# Mutating an antibody Fv against a Kribbella steppae ANTAR domain-containing protein

Target sequence: MTVDDHGGSDRQPDDELDHPLVDSRETAALREQATEVLARYHQIELAEAAMLLFVLAEYRDCSVDALAVEVLRKAAARRATPDEPAS

Starting Fv sequence: VH: EVQLVESGGALVQPGRSLRLSCAASGFTFSNSAMHWVRQAPGKGLEWVSGINASGSTTGYADSVKGRFTISRDNAKNSLYLQVNSLRAEDTALYYCVKSRFNDDEDLYRIHILGYWGQGTLVTVSS VL: DIVMTQFPLSLPVTPGEPASISCRSSQSLSPNGKVYFLDWYLQKPGQSPQLLIYLASNRFSGVPDRFSGSGSGTDFTLKISRVEAEDVGVYYCMQSFEGFTFGQGTRLEIK

Co-folded model of the target and the binder:
């Protein structure tokens, strides 16, 4: 095939390899982890936390996956504080 | 179990002031937005005021702006409503209310009136 | 300001029969047409209000599945599939999209 099927790529043979998304199972795992974080933080059940993840994404006008990453990053930052304030 | 116990309601004359208090327990008070809602005898519900978890953002119904001040003391797990220049139409049972979800100011603010106290009665009568 | 209007204001129901309560807002309660900031409360006689349904259709913890909420845009409905004696009280809708506004209430009574 002489004409590039992918358009815009100098050296790209397959569309799947050029996409920024890597693995739908990886993104699903991120959503599940974020859902668990939300469930613990808000003290709610997983089904409610999953709905809340979508509500937050819609409110923020961003993808659910982008919000899931932010939720996980924030949770990791909370655990990493070496000098906790006095209660 | 979320517990909210209001106090400070009284029978007072018009123009007087009261401070309403709400003692909170059974949850991390400093993570939660809080609200005051009132109900005049035999009438419906009216939202009065709200405050975010840190206390940095407050809101008021038009009917009470300039006369009422919401505040919180996170070290004492307590919510307050200073009610000044009281009028007959302020006569109501005042409820302390906790938001369903914890406040997440970095991501968003969603306020659902999930948990209600038993109320404290303010009666304004000459 | 958003105006919330409930229908009917009084609702007598025979036990075991369904009930339906409507709530209408003066403007859309959604930033995106997908999530609606409309909640339902029940105030039983002599009690504090209790949350039943939030964000139009989500049942709060402990609420029986005979309660359901639906709607979009400006029109919302609370349904009780089979009314029980304990369901007596005043039902309120509330919007939390722009400020906080309750409807007038619907008194549900057993006839």
């Amino acid at each position: 095939m002489t004409v590039d099927d992918h358009g815009g790529s100098d050296r790209q043979p397959d569309d799947e390899l050029d996409h920024p998304l890597v693995d739908s199972r990886e993104t699903a795992a991120l959503r599940e982890q974020a859902t668990e974080v939300l469930a613990r933080y808000h003290q709610i059940e997983l089904a409610e936390a999953a709905m809340l993840l979508f509500v937050l994404a819609e409110y923020r006008d961003c993808s659910v996956d982008a919000l899931a990453v932010e939720v996980l990053r924030k949770a990791a930052a909370r655990r990493a504080t070496p000098d906790e304030p006095a209660s | 179990e979320v517990q909210l116990v209001e106090s400070g309601g009284a029978l007072v004359q018009p123009g007087r002031s009261l401070r309403l208090s709400c003692a909170a327990s059974g949850f991390t008070f400093s993570n939660s937005a809080m609200h005051w809602v009132r109900q005049a005898p035999g009438k419906g519900l009216e939202w009065v005021s709200g405050i975010n978890a840190s206390g940095s953002t407050t809101g008021y119904a038009d009917s009470v702006k300039g006369r009422f001040t919401i505040s919180r003391d996170n070290a004492k797990n307590s919510l307050y409503l200073q009610v000044n220049s009281l009028r007959a139409e302020d006569t109501a049972l005042y409820y302390c209310v906790k938001s369903r979800f914890n406040d997440d100011e970095d991501l968003y603010r969603i306020h659902i009136l999930g948990y209600w106290g038993q109320g404290t009665l303010v009666t304004v009568s000459s | 300001d958003i105006v919330m209007t409930q229908f009917p204001l009084s609702l007598p129901v025979t036990p075991g029969e369904p009930a339906s309560i409507s709530c209408r807002s003066s403007q859309s309660l959604s930033p995106n047409g997908k999530v609606y900031f409309l909640d339902w409360y029940l105030q039983k006689p002599g009690q504090s209000p209790q949350l039943l349904i939030y964000l139009a259709s989500n049942r709060f913890s402990g609420v029986p599945d005979r309660f359901s909420g639906s709607g979009s845009g400006t029109d919302f409905t609370l349904k009780i599939s089979r009314v029980e004696a304990e369901d007596v009280g005043v039902y309120y809708c509330m919007q939390s999209f722009e400020g906080f506004t309750f409807g007038q209430g619907t008194r549900l009574e057993i006839k």

The site on this ANTAR domain-containing protein is mostly helical, running from Tyr41 to Asp61 and taking in Lys74. It offers nonpolar surface at Ile44, Met51, Leu52, Val55, Leu56 and Tyr59, interspersed with charged residues such as Glu48, Glu58 and Arg60. The starting Fv engages it through CDR-H3, CDR-L1 and the CDR-L2 region.

Binder residues are marked HC (heavy chain) or LC (light chain) and numbered sequentially along each chain; unmarked residues belong to the target. All structures and binding effects here are computed, not measured.

## LC K34R

In CDR-L1, LC Lys34 forms a salt bridge with Glu58. Arginine is expected to leave affinity about the same, so the parent sequence stays. It keeps the bridge and also rests against Glu58, suggesting that either positive side chain serves.

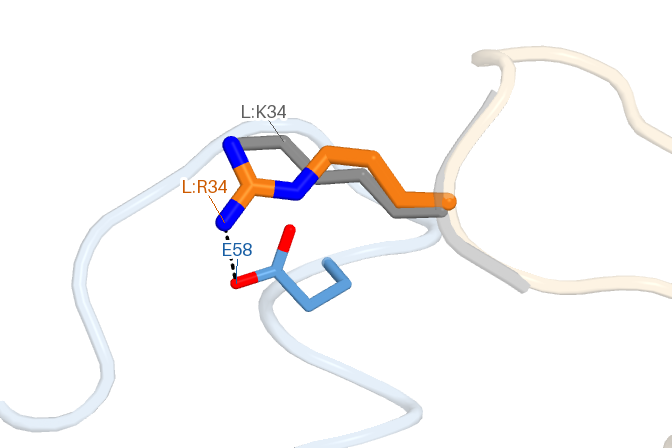
LC K34R beside target Glu58, with the old binder overlaid on the new pose; the old side chain is gray, the new one orange and the target blue. Only one of the repeated predictions is pictured each time, with dashes for its possible hydrogen bonds; the discussion ignores those that don't recur across predictions.

## HC F101N

HC Phe101, in CDR-H3, nestles among His42, Ile44, Glu48 and Leu52. Asparagine is expected to reduce affinity greatly and is not kept. The mutant cannot be placed reliably on the target, so its contacts are unknown. A small polar amide probably cannot replace the ring's broad packing surface.

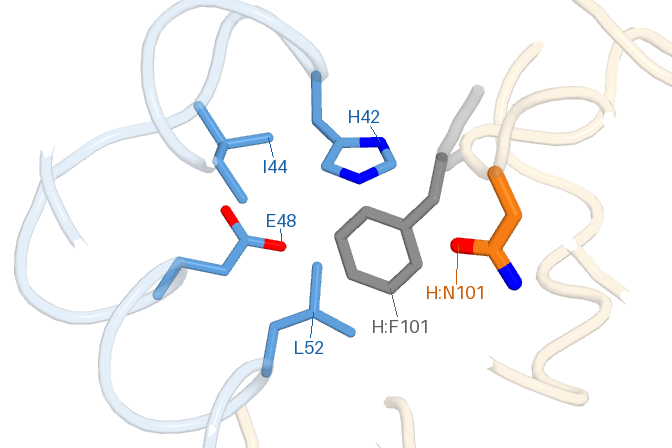
HC F101N laid onto the earlier pose, with target His42, Ile44, Glu48 and Leu52.

## HC R100Y

Next door, HC Arg100 makes a salt bridge to Glu48. Predicted affinity hardly changes with tyrosine, and arginine stays. In a shifted pose, the ring lies against Ile44 and Glu48 and hydrogen-bonds to the latter, while contacts with Tyr41 rearrange. These interactions may offset the missing charge pair.

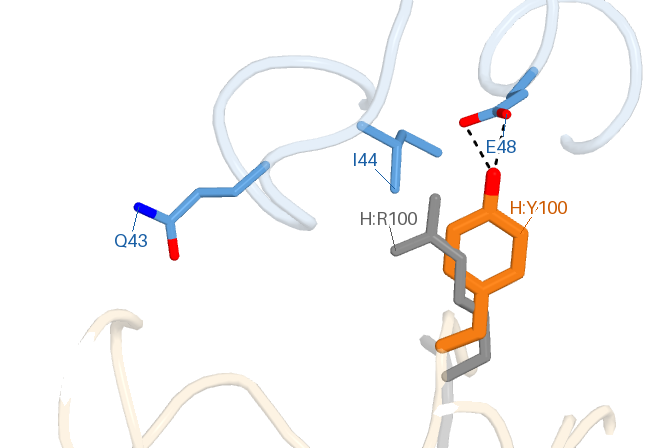
HC R100Y with target Gln43, Ile44 and Glu48.

## HC Y108G

HC Tyr108 of CDR-H3 leans on Leu56 and Tyr59. Glycine is expected to enhance affinity, and this mutant becomes the parent sequence. It only grazes Tyr59, and LC Lys34 loses its bridge to Glu58, so the contacts do not explain the gain. Less bulk or a freer backbone may let the loop settle more comfortably.

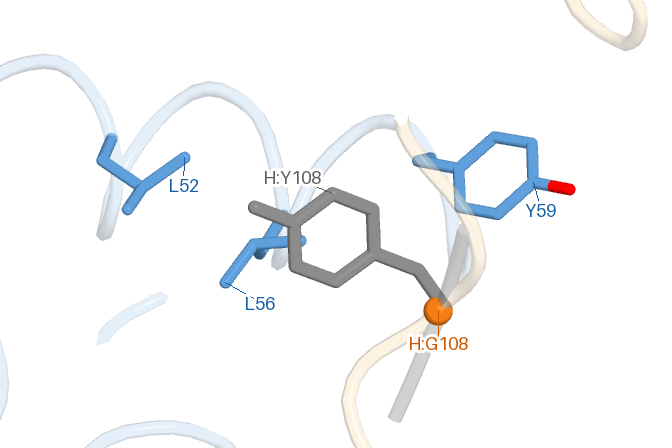
HC Y108G with target Leu52, Leu56 and Tyr59.

## HC F101Y

This mutation adds a hydroxyl to the ring that contacts His42, Ile44, Glu48 and Leu52. No appreciable affinity change is expected, and phenylalanine is retained. Tyrosine preserves the packing and adds a hydrogen bond to Glu48, although some CDR-L1 contacts with Glu58 and Tyr59 lapse. Taken with the asparagine mutant, this points to the aromatic ring as the useful feature.

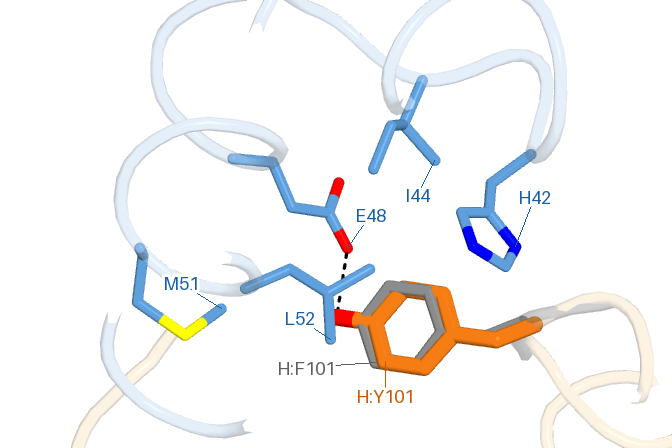
HC F101Y among target His42, Ile44, Glu48, Met51 and Leu52.

## HC N102Q

HC Asn102 in CDR-H3 sits against Tyr41 and His42, hydrogen-bonding to the Tyr41 backbone and, through its own backbone, to His42. Lengthening it to glutamine is expected to reduce affinity, so the parent sequence stands. The pose shifts and the bond to Tyr41 disappears, while the residue's other contacts persist. The extra methylene likely carries the amide out of register.

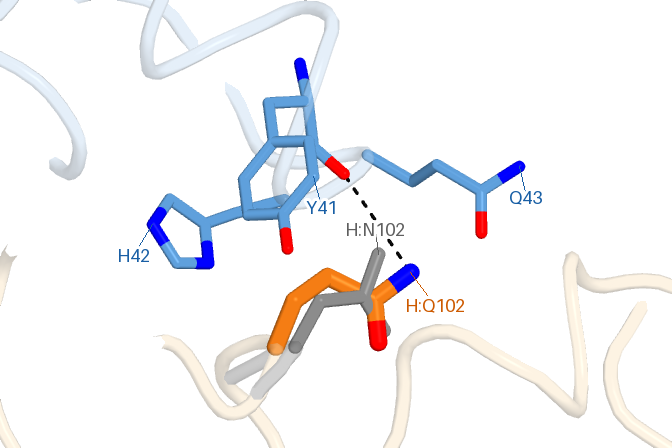
HC N102Q with target Tyr41, His42 and Gln43.

## HC R109K

HC Arg109, further along CDR-H3, makes only glancing contact with Tyr59. Lysine is expected to enhance affinity greatly and joins the parent sequence. Its backbone hydrogen-bonds to Tyr59, and HC Asp104 gains packing and a hydrogen bond with His42. Since the charge is unchanged, the benefit plausibly comes from how the loop is seated.

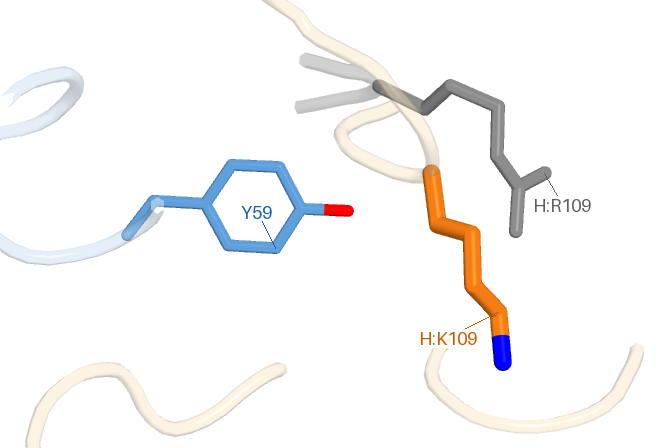
HC R109K beside target Tyr59.

## HC T28Q

In CDR-H1, HC Thr28 just brushes Gln43. With glutamine, expected affinity is much the same, and the mutation is not carried forward. The longer side chain finds no lasting partner, consistent with a peripheral position.

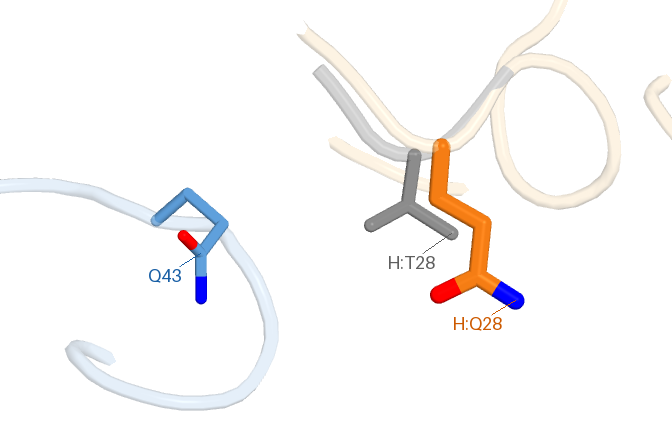
HC T28Q near target Gln43.

## HC R100K

In the current parent sequence, HC Arg100 rests on Ile44 as well as pairing with Glu48. Swapping in lysine is expected to reduce affinity sharply, and arginine remains. The salt bridge survives, but the Ile44 packing goes and the pose shifts, separating HC Asp104 from His42 and HC Asp106 from Arg60. Positive charge alone appears insufficient to hold the arrangement.

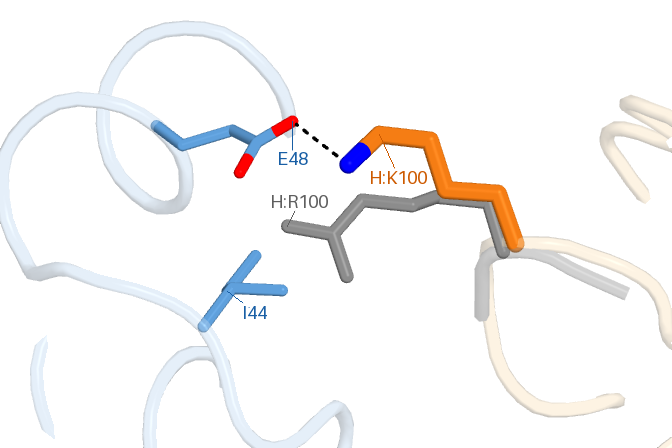
HC R100K with target Ile44 and Glu48.

## LC N32K

LC Asn32 of CDR-L1 hydrogen-bonds to the backbone of Glu58 and Tyr59. The lysine mutant is expected to reduce affinity and is set aside. Lysine forms a salt bridge with Asp61, lies against it and Glu58, and bonds to Glu58 through its own backbone. However, the pose moves, again breaking the HC Asp104–His42 and HC Asp106–Arg60 contacts. The new charge pair seemingly cannot replace the short amide's fit.

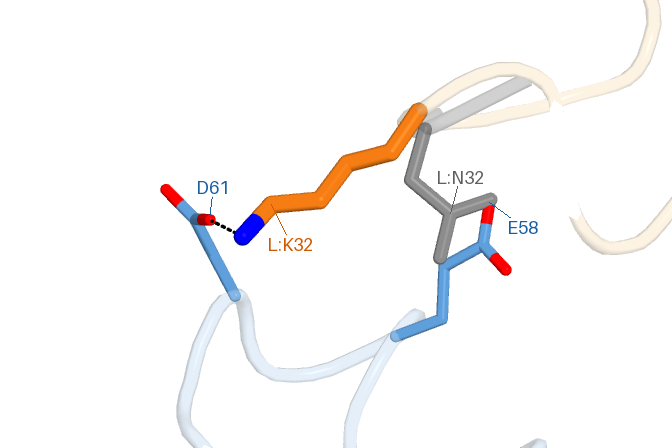
LC N32K with target Glu58 and Asp61, the old binder overlaid on the new pose.

## HC K109V

HC Lys109 holds Tyr59 through a backbone hydrogen bond. Valine here is expected to reduce affinity substantially, so lysine stays. The pose shifts, valine has no stable contact, and the same links to His42 and Arg60 are lost. Branching close to the backbone may disfavor the loop shape that lysine allows.

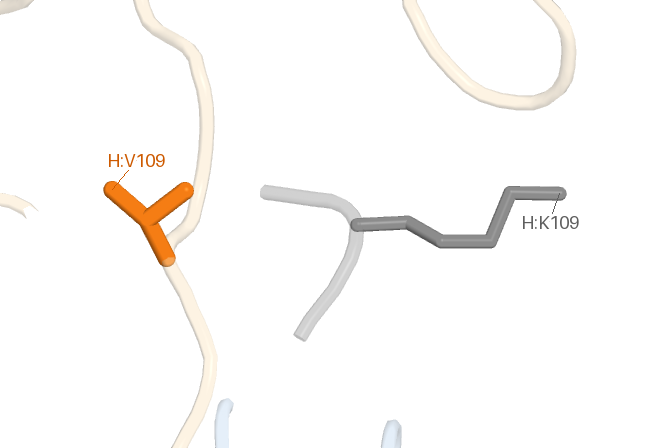
HC K109V, with the old binder overlaid on the new pose.

## HC S30Q

HC Ser30 in CDR-H1 has no persistent contact with the target. Glutamine is predicted to be roughly neutral for affinity and is not adopted. It also lacks a partner, which probably explains the indifference, although nearby HC Thr28 picks up a hydrogen bond to Gln43.

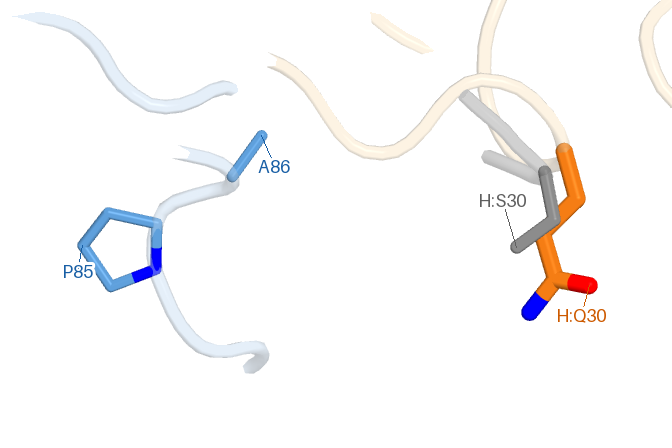
HC S30Q with target Pro85 and Ala86.

## LC P31R

LC Pro31 in CDR-L1 presses against Tyr59. Replacing it with arginine is expected to reduce affinity greatly, leaving the parent sequence unchanged. Arginine makes a backbone hydrogen bond to Glu58 but gives up the Tyr59 packing, and the shifted pose lacks the HC Asp104–His42 and HC Asp106–Arg60 contacts. Proline likely supplies both a compact nonpolar surface and loop rigidity.

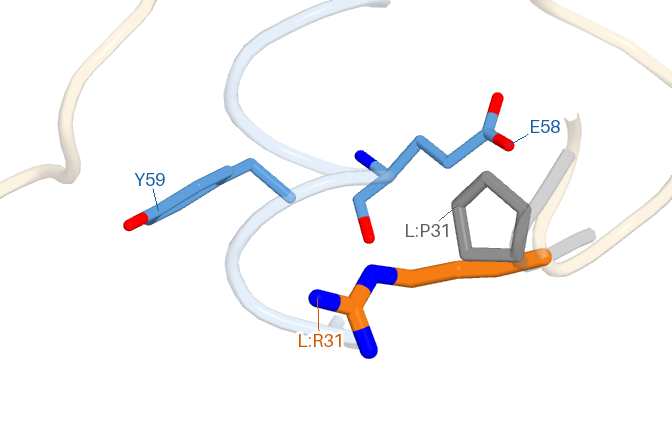
LC P31R with target Glu58 and Tyr59, the old binder overlaid on the new pose.

## HC R100L

This mutation puts a nonpolar residue where HC Arg100 contacts Ile44 and pairs with Glu48. It is expected to enhance affinity and enters the parent sequence. Leucine only skims His42, Ile44 and Glu48. Elsewhere, HC Thr28 gains hydrogen bonds to Gln43 and LC Tyr54 packs against Glu48, while HC Asp104 loses its hydrogen bond to His42. With tyrosine tolerated earlier and lysine disfavored, the salt bridge seems dispensable; leucine may help by letting other residues settle.

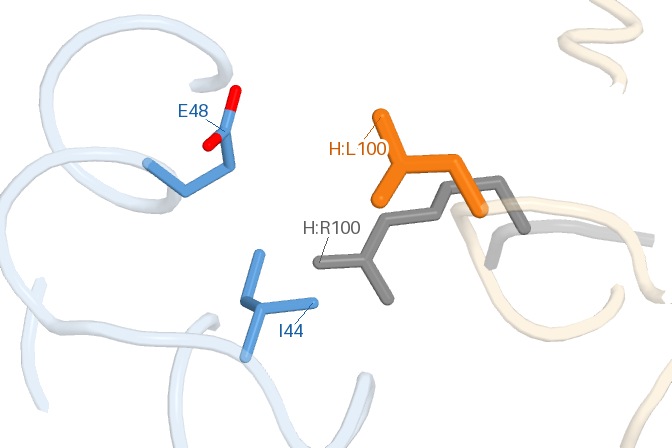
HC R100L with target Ile44 and Glu48.

## HC K109Y

Tyrosine replaces HC Lys109, whose backbone bonds to Tyr59. The change is expected to reduce affinity and is dropped. The backbone bond remains, so the contacts do not account for the loss. As with arginine and valine, the side chain may suit the loop less well than lysine does.

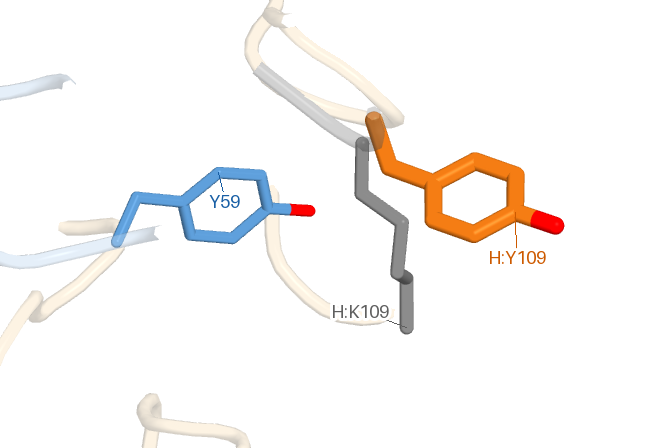
HC K109Y beside target Tyr59.

## HC R100L + Y108G + R109K

The best design carries these three CDR-H3 mutations, which together are expected to enhance affinity greatly over the starting Fv. Its interface is modelled with confidence.

Final Fv sequence: VH: EVQLVESGGALVQPGRSLRLSCAASGFTFSNSAMHWVRQAPGKGLEWVSGINASGSTTGYADSVKGRFTISRDNAKNSLYLQVNSLRAEDTALYYCVKSLFNDDEDLGKIHILGYWGQGTLVTVSS VL: DIVMTQFPLSLPVTPGEPASISCRSSQSLSPNGKVYFLDWYLQKPGQSPQLLIYLASNRFSGVPDRFSGSGSGTDFTLKISRVEAEDVGVYYCMQSFEGFTFGQGTRLEIK

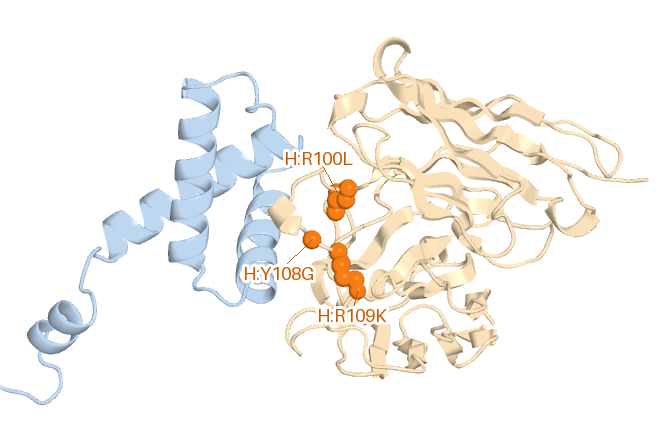
The whole final complex, target pale blue and binder pale orange, with the side chains changed by HC R100L + Y108G + R109K as orange spheres.

## What the target wants from a binder

At one end of the site, the predictions favor an aromatic ring at HC 101 against His42, Ile44 and Leu52, and a short amide at HC 102 for the Tyr41 backbone. At the other, they favor surrounding Tyr59, with LC Pro31 for packing, LC Asn32 for bonds to the target backbone, and HC Lys109 for a bond from its own. Leucine at HC 100 and glycine at HC 108 are preferred despite scant direct contact.

The final model also packs HC Ile110, LC Val35 and LC Phe37 against Tyr59, pairs HC Asp106 with Arg60 and Lys74, and gathers LC Tyr54, LC Phe60 and LC Ser61 around Glu48, though no mutant tests these positions.

The predictions argue against a small polar residue at HC 101, a longer amide at HC 102, valine or tyrosine at HC 109, lysine at HC 100, and long cationic side chains at LC 31 or LC 32. Overall, they appear to favor well-seated loops over keeping or adding a salt bridge at the mutated position.